# Fitting a minibinder to a sugar phosphotransferase

This site poses a problem of mixed chemistry: greasy leucine, isoleucine and methionine side chains lie among arginines and loops with exposed backbone. A binder has to cover nonpolar surface without stranding polar groups away from water. The target is protein-N(Pi)-phosphohistidine--sugar phosphotransferase from Sporomusaceae.

Target sequence: MSIELVRIDDRLIHGQVVMAWSKAVSIKRIVVIDDKVAKDLIRKMLLETVAPPGVKVSVLNTLDGIEYLKSNANDNEKLLLLFTNPATIVTLVENGVAITKVNIGGMSFMQGKTQLTKAVSLDEDDKNAFKALHKCGIILQIQVLPNDSPVDIMTKI

Starting 94-residue minibinder: GKLVEFEYPLPNGKKIEVTWISDYPEYDKYVLTKNIERLHNIMLGKESERKVNIAIGVIKLFFLEFLDMSEKEADKYIDEIVDALIEDVEEELQ

Here is the predicted structure of the unmutated complex.
């Protein structure tokens, strides 16, 4: 497999992801890795129907996601990896999944979070996860749409 | 957003109509079409009540989260969709 994009977006698959990023990165599969979503049959089935034509969707829990990525390392399929949070990405990296860059597209505001941009709000656990990824040499960029100028999240933490 | 007037024609000559506001009208129509078709096929195949309820739940989640409908508005359209599909299925299976 070829990981073309690693993206955090807490709305997962929605119009902006489907239309803008799928065209920009020429992907064949979106892999959603999230323990809660993988257990939610209705949400999982909806996500499988919102893929653009010619693009497949897999919804996996964290353990199955790690196994999938390691078992298919030599496959030529172009992937978009999609997450709701940075902590799950830390777990993937700790388990040997090679990730060099993370796009942050959306992390919604809620009580207990600090808003950094219109699209991105973080709590202390989120900040610590991003710091851990940064220590691994991973580039962390806020970019909602492909034509937006990317912003290094480490300049805002 | 743009006003979208969605129509899904049924074999019995009737149609399902749904109206919403969207920034991505063709994409949203595509998603709704696929999910109504799935529900219709499940009902035509006389599949389990559980499968019917799951397929209905998927359409409702789409209305609430992708189309930002209120619960009341979503439930109204769900009732209309289900009623229209039941009527068509009964005519098709006679």
């Amino acid at each position: 497999m070829s990981i073309e994009l690693v993206r955090i977006d807490d709305r997962l698959i929605h119009g902006q992801v489907v239309m803008a990023w799928s065209k920009a990165v020429s992907i064949k599969r979106i892999v959603v890795i999230d323990d809660k979503v993988a257990k939610d049959l209705i949400r999982k089935m909806l996500l499988e129907t919102v893929a653009p034509p010619g693009v497949k969707v897999s919804v996996l829990n964290t353990l199955d996601g790690i196994e999938y990525l390691k078992s298919n390392a030599n496959d030529n399929e172009k992937l978009l990896l999609l997450f709701t949070n940075p902590a799950t990405i830390v777990t993937l990296v700790e388990n040997g999944v090679a990730i060099t860059k993370v796009n942050i597209g959306g992390m919604s505001f809620m009580q207990g979070k600090t808003q950094l941009t219109k699209a991105v709000s973080l709590d202390e656990d989120d900040k610590n996860a991003f710091k851990a990824l940064h220590k691994c040499g991973i580039i962390l960029q806020i970019q909602v749409l492909p034509n937006d100028s990317p912003v290094d999240i480490m300049t805002k933490i | 957003g743009k006003l979208v007037e969605f129509e899904y024609p049924l074999p019995n000559g009737k149609k399902i109509e749904v109206t919403w506001i969207s920034d991505y009208p063709e994409y949203d129509k595509y998603v709704l079409t696929k999910n109504i078709e799935r529900l219709h096929n499940i009902m035509l195949g006389k599949e389990s009540e559980r499968k019917v309820n799951i397929a209905i739940g998927v359409i409702k989640l789409f209305f609430l989260e992708f189309l930002d409908m209120s619960e009341k508005e979503a439930d109204k359209y769900i009732d209309e969709i289900v009623d229209a599909l039941i009527e068509d299925v009964e005519e098709e299976l006679q």

All structures and binding effects here are computed predictions, not measurements. Each round alters the parent sequence, meaning the best binder so far.

## Round 1

What is the predicted binding consequence of K34→A with F62→R?

Greatly reduced binding, so the parent sequence stays. Binder K34 in helix 1 grazes target T49, and F62 in helix 2 rests against target L46. The variant cannot be placed reliably on the target. A charge beside leucine is a plausible cause, but either substitution could contribute.

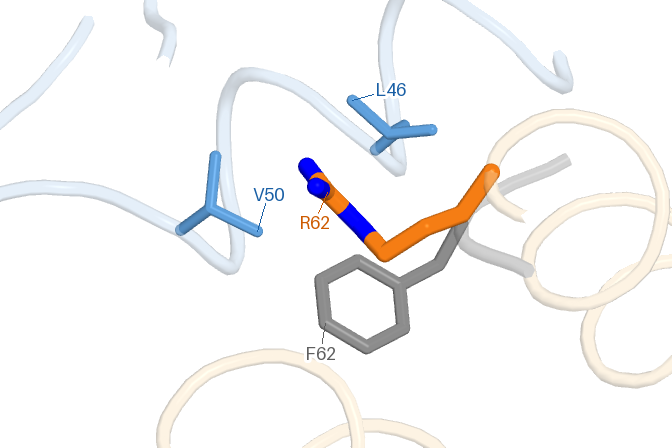
F62→R near target L46 and V50, with the old side chain gray, the new one orange and target residues blue. Throughout, dashed lines are the polar contacts of just the one model drawn; a bond that most other predictions lack is treated as absent in the text.

## Round 2

With Y27→S and R38→K, is the binder expected to become less sticky?

Yes, less sticky, and both are dropped. In helix 1, Y27 touches target G15, M19 and V50 and hydrogen-bonds to the V50 backbone, whereas serine scarcely reaches M19. Lysine loosens the contact of R38 with target M45. A new salt bridge from binder D68 to target R11 apparently cannot compensate.

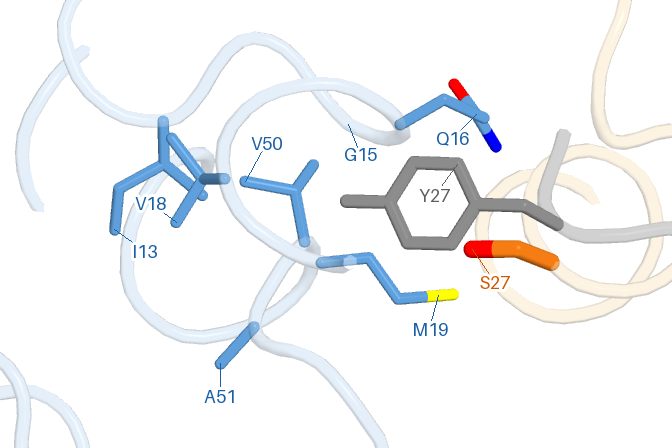
Y27→S near target G15, M19 and V50.

## Round 3

Is G57→I with E65→W worth synthesizing for tighter binding?

No, it is predicted to bind far worse and is discarded. In helix 2, G57 lies just within reach of target I42, and E65 forms a salt bridge with target R43. The variant has no dependable bound arrangement, so crowding and the lost charge pair are only possible explanations.

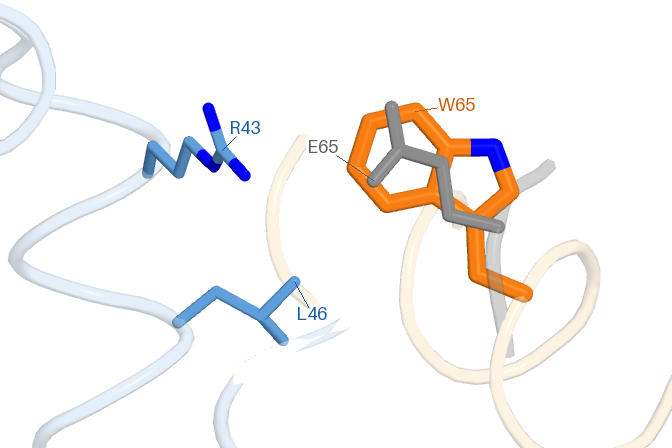
E65→W near target R43 and L46.

## Round 4

How do N35→V and F66→Y change predicted affinity?

They raise it, and both enter the parent sequence. Valine in helix 1 gives up asparagine's hydrogen bond to target T49 but still touches it. Tyrosine in helix 2 keeps the ring's contacts with target I13, H14, L46 and V50 and adds a hydrogen bond to the I13 backbone. Satisfying that backbone group may help, though valine's share is unknown.

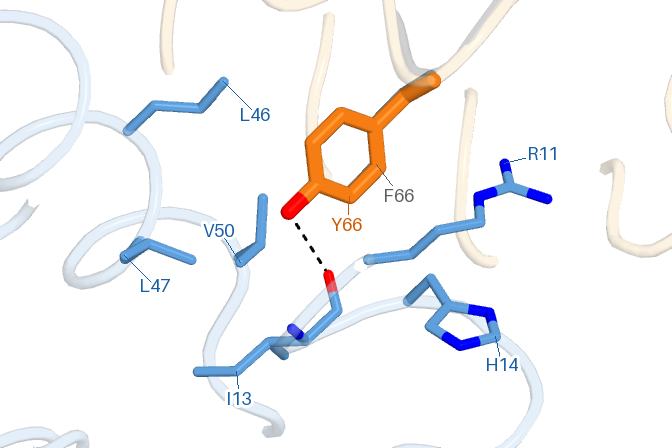
F66→Y near target I13, H14, L46 and V50.

## Round 5

Is Y27→F neutral as far as modelled binding goes?

Yes, about neutral, and tyrosine stays. Phenylalanine loses the hydrogen bond to the target's V50 backbone but lies against G15, V18 and V50. This suggests that the ring can do its job without the hydroxyl.

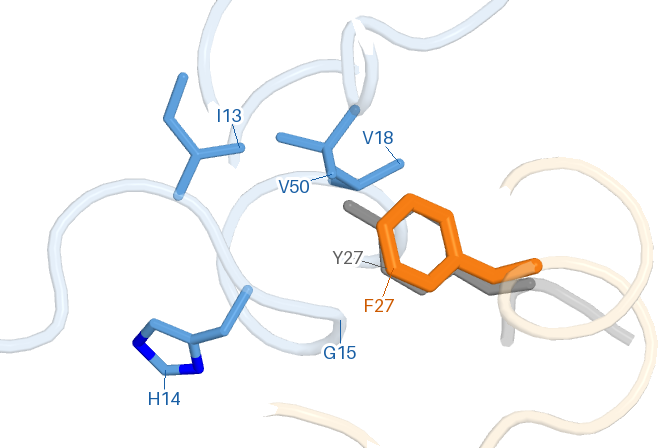
Y27→F near target G15, V18 and V50.

## Round 6

What do Y30→F and R38→K mean for predicted binding?

It is essentially unaltered, so neither is kept. Both helix 1 positions retain their partners: either ring meets target P53, and lysine, like arginine, lies along target M45. The tolerance of lysine here hints that serine was the greater liability in round 2.

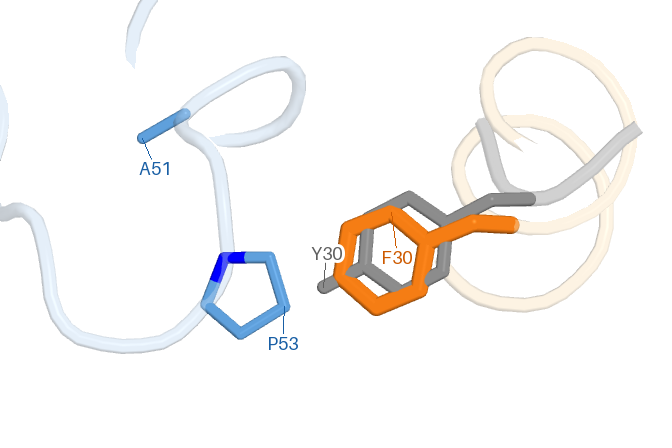
Y30→F near target A51 and P53.

## Round 7

Does V58→A make the binder less sticky?

No, it is predicted to become stickier, and alanine joins the parent sequence. Valine in helix 2 touches target I42, M45 and L46. Alanine keeps the latter two, while binder I54 picks up target I42. The smaller side chain may let the helices settle together more comfortably.

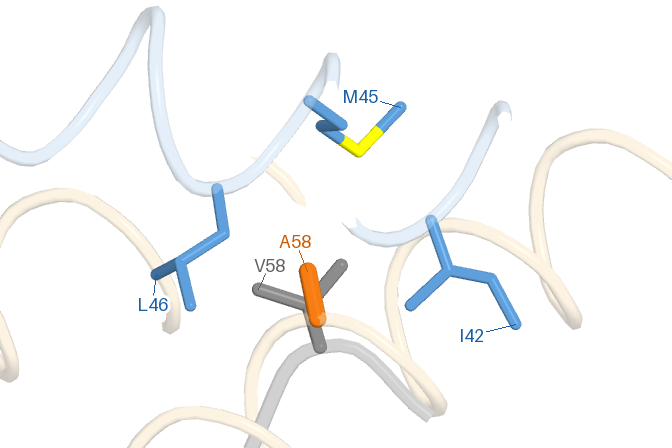
V58→A near target I42, M45 and L46.

## Round 8

If tighter binding is the goal, is a binder with I42→L and E65→N worth making?

No, it is expected to bind worse and is set aside. The binder's own I42, in helix 1, only brushes target M45, and leucine finds no lasting contact. Neither does asparagine, which forfeits the salt bridge to target R43, probably the larger loss.

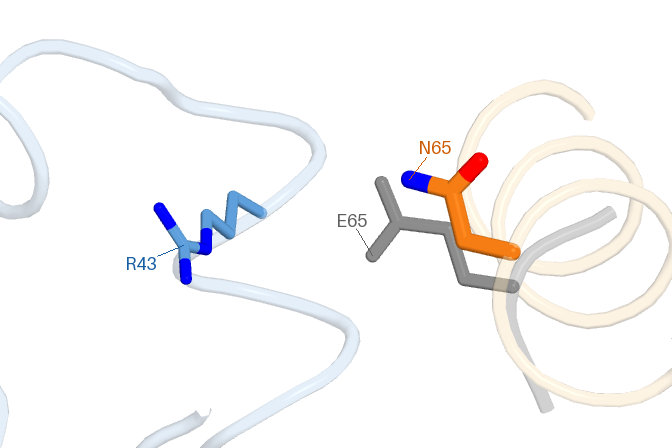
E65→N near target R43.

## Round 9

How does affinity respond to Y24→R with I54→P?

It is predicted to fall, so the parent sequence stands. Loop residue Y24 touches target Q16, while arginine has no stable partner. I54 covers target L41, I42 and M45, but proline only skims the last two and may distort helix 2. Binder R38 and K51 gain contacts, yet Y27 loses its backbone hydrogen bond and F62 leaves target L46.

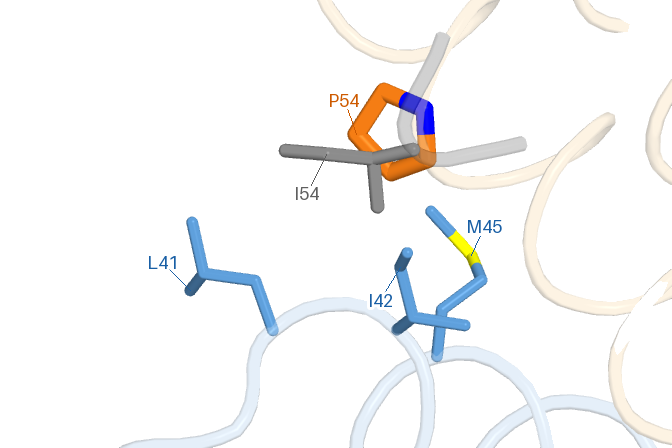
I54→P near target L41, I42 and M45.

## Round 10

Is R38→Q with L61→Y a neutral change?

No, it is computed to be detrimental and is not kept. Glutamine still touches target M45 but trades a salt bridge with target E48 for a hydrogen bond to T49. In helix 2, L61 spans target I42, R43 and L46. Tyrosine loses I42 and hydrogen-bonds to R43, whose salt bridge with binder E65 disappears. The new bonds may be poor replacements for the charge pairs.

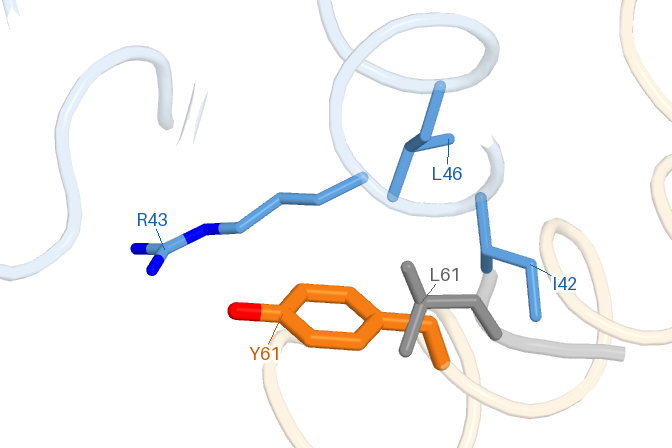
L61→Y near target I42, R43 and L46.

## Round 11

What is the expected binding consequence of Y24→E with F62→L?

Enhanced binding, and both are carried forward. Glutamate keeps the loop's contact with target Q16, adds G15 and hydrogen-bonds to the Q16 backbone. Carboxylates often suit exposed backbone amides near the start of a helix. Leucine preserves the nonpolar contact with target L46.

Elsewhere, binder Y27, Y30 and R38 gain target H14, M19 and T49 respectively, while Y27 loses its hydrogen bond and R38 and A58 leave target M45. Neither substitution can be credited alone.

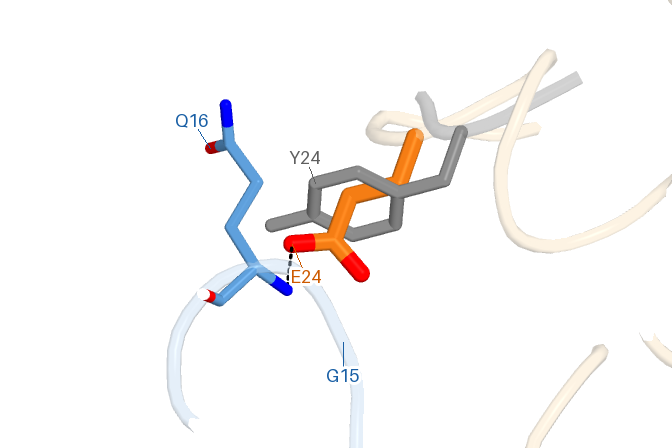
Y24→E near target G15 and Q16.

## Round 12

With L62→I and Y66→W, does the modelled binder become less sticky?

Yes, less sticky, so the parent sequence is retained. Isoleucine still meets target L46. Tryptophan lies against target I13 and H14 but gives up tyrosine's L46 contact and its hydrogen bond to the I13 backbone. Those losses may outweigh the new links from binder R38 to target M45 and T49.

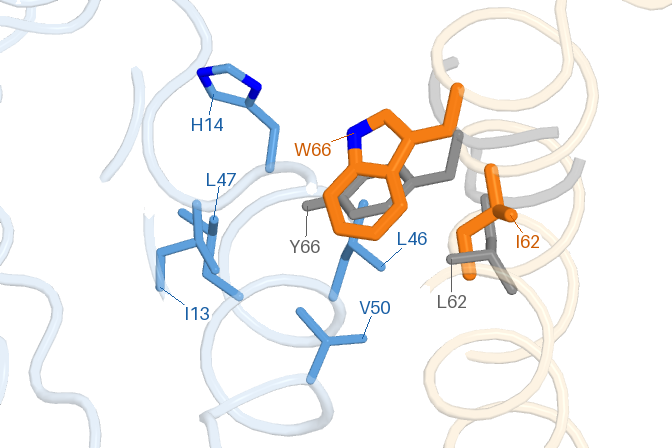
Y66→W and L62→I near target I13, H14 and L46.

## Round 13

Does V31→A with A58→Q merit synthesis as a tighter binder?

No, its predicted binding is worse, and both are dropped. Alanine in helix 1 still touches target V50. Glutamine keeps target L46 and adds hydrogen bonds to T49 and the M45 backbone. However, binder E24 loses its backbone bond, and Y30 and V35 lose target M19 and T49, although Y27 regains its bond to target V50. Bulk at position 58 may shift the whole interface.

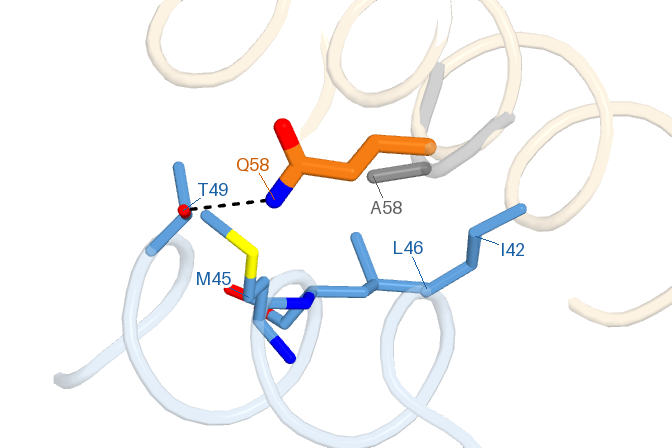
A58→Q near target M45, L46 and T49.

## Round 14

How does I54→W change computed affinity?

It leaves it about unchanged, and isoleucine stays. Tryptophan retains target L41 and M45 but loses I42, while binder R38 gains contact with target M45 and a hydrogen bond to T49. There seems to be room for a large nonpolar group, with no clear reward.

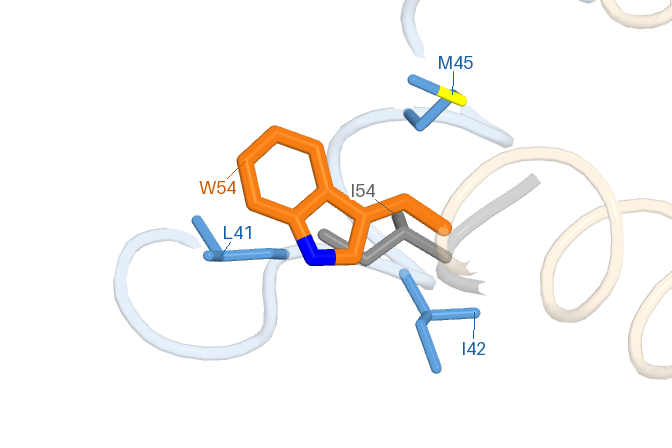
I54→W near target L41, I42 and M45.

## Round 15

Are Y27→S and L61→F neutral for binding?

No, the pair is predicted to be detrimental and is discarded. Serine keeps target G15 but loses H14 and M19, and phenylalanine keeps target R43 and L46 but loses I42. Binder V35 and L62 also lose contacts, and the E65 salt bridge breaks. A new hydrogen bond from binder Y66 to the target's R11 backbone appears insufficient to offset this.

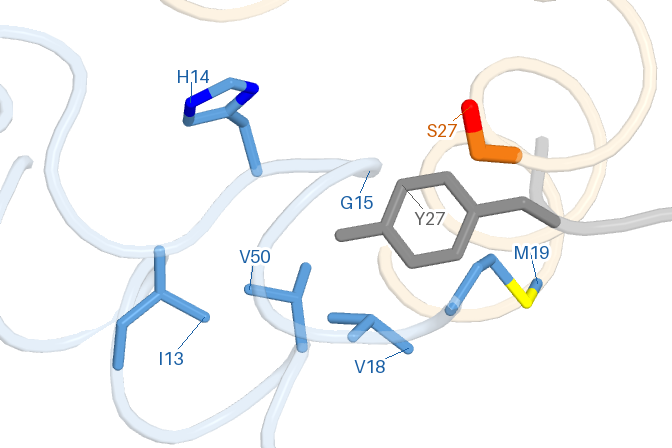
Y27→S near target H14, G15 and M19.

## What does this target want from a binder?

The best design carries Y24→E, N35→V, V58→A, F62→L and F66→Y. Its interface is modelled with confidence, and it is predicted to bind far better than the start.

Final sequence: GKLVEFEYPLPNGKKIEVTWISDEPEYDKYVLTKVIERLHNIMLGKESERKVNIAIGAIKLLFLEYLDMSEKEADKYIDEIVDALIEDVEEELQ

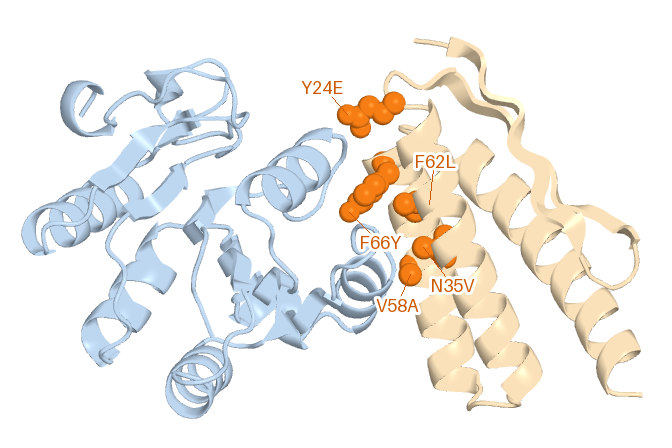
The final complex, with the target pale blue, the binder pale orange and side chains that differ from the start as orange spheres.

The predictions favor a nonpolar center, with binder I54, A58, L61 and L62 covering the target helix that bears L41, I42, M45 and L46. A small side chain at position 58 is the only gain traced to a single substitution. On helix 1, they favor aromatic rings at 27 and 30, with the hydroxyls apparently optional, while V31 and V35 meet target V50 and T49.

Around this center, the favored polar groups have specific partners: binder E24 with the target's Q16 backbone, Y66 with its I13 backbone, and E65 with its R43.

Although the evidence comes from paired substitutions, the predictions argue against serine at 27, proline at 54, bulk at 57 or 58, aromatic rings at 61, arginine at 24 or 62, tryptophan at 66 and loss of the acid at 65. They also discourage adding hydrogen bonds at the cost of existing packing and salt bridges.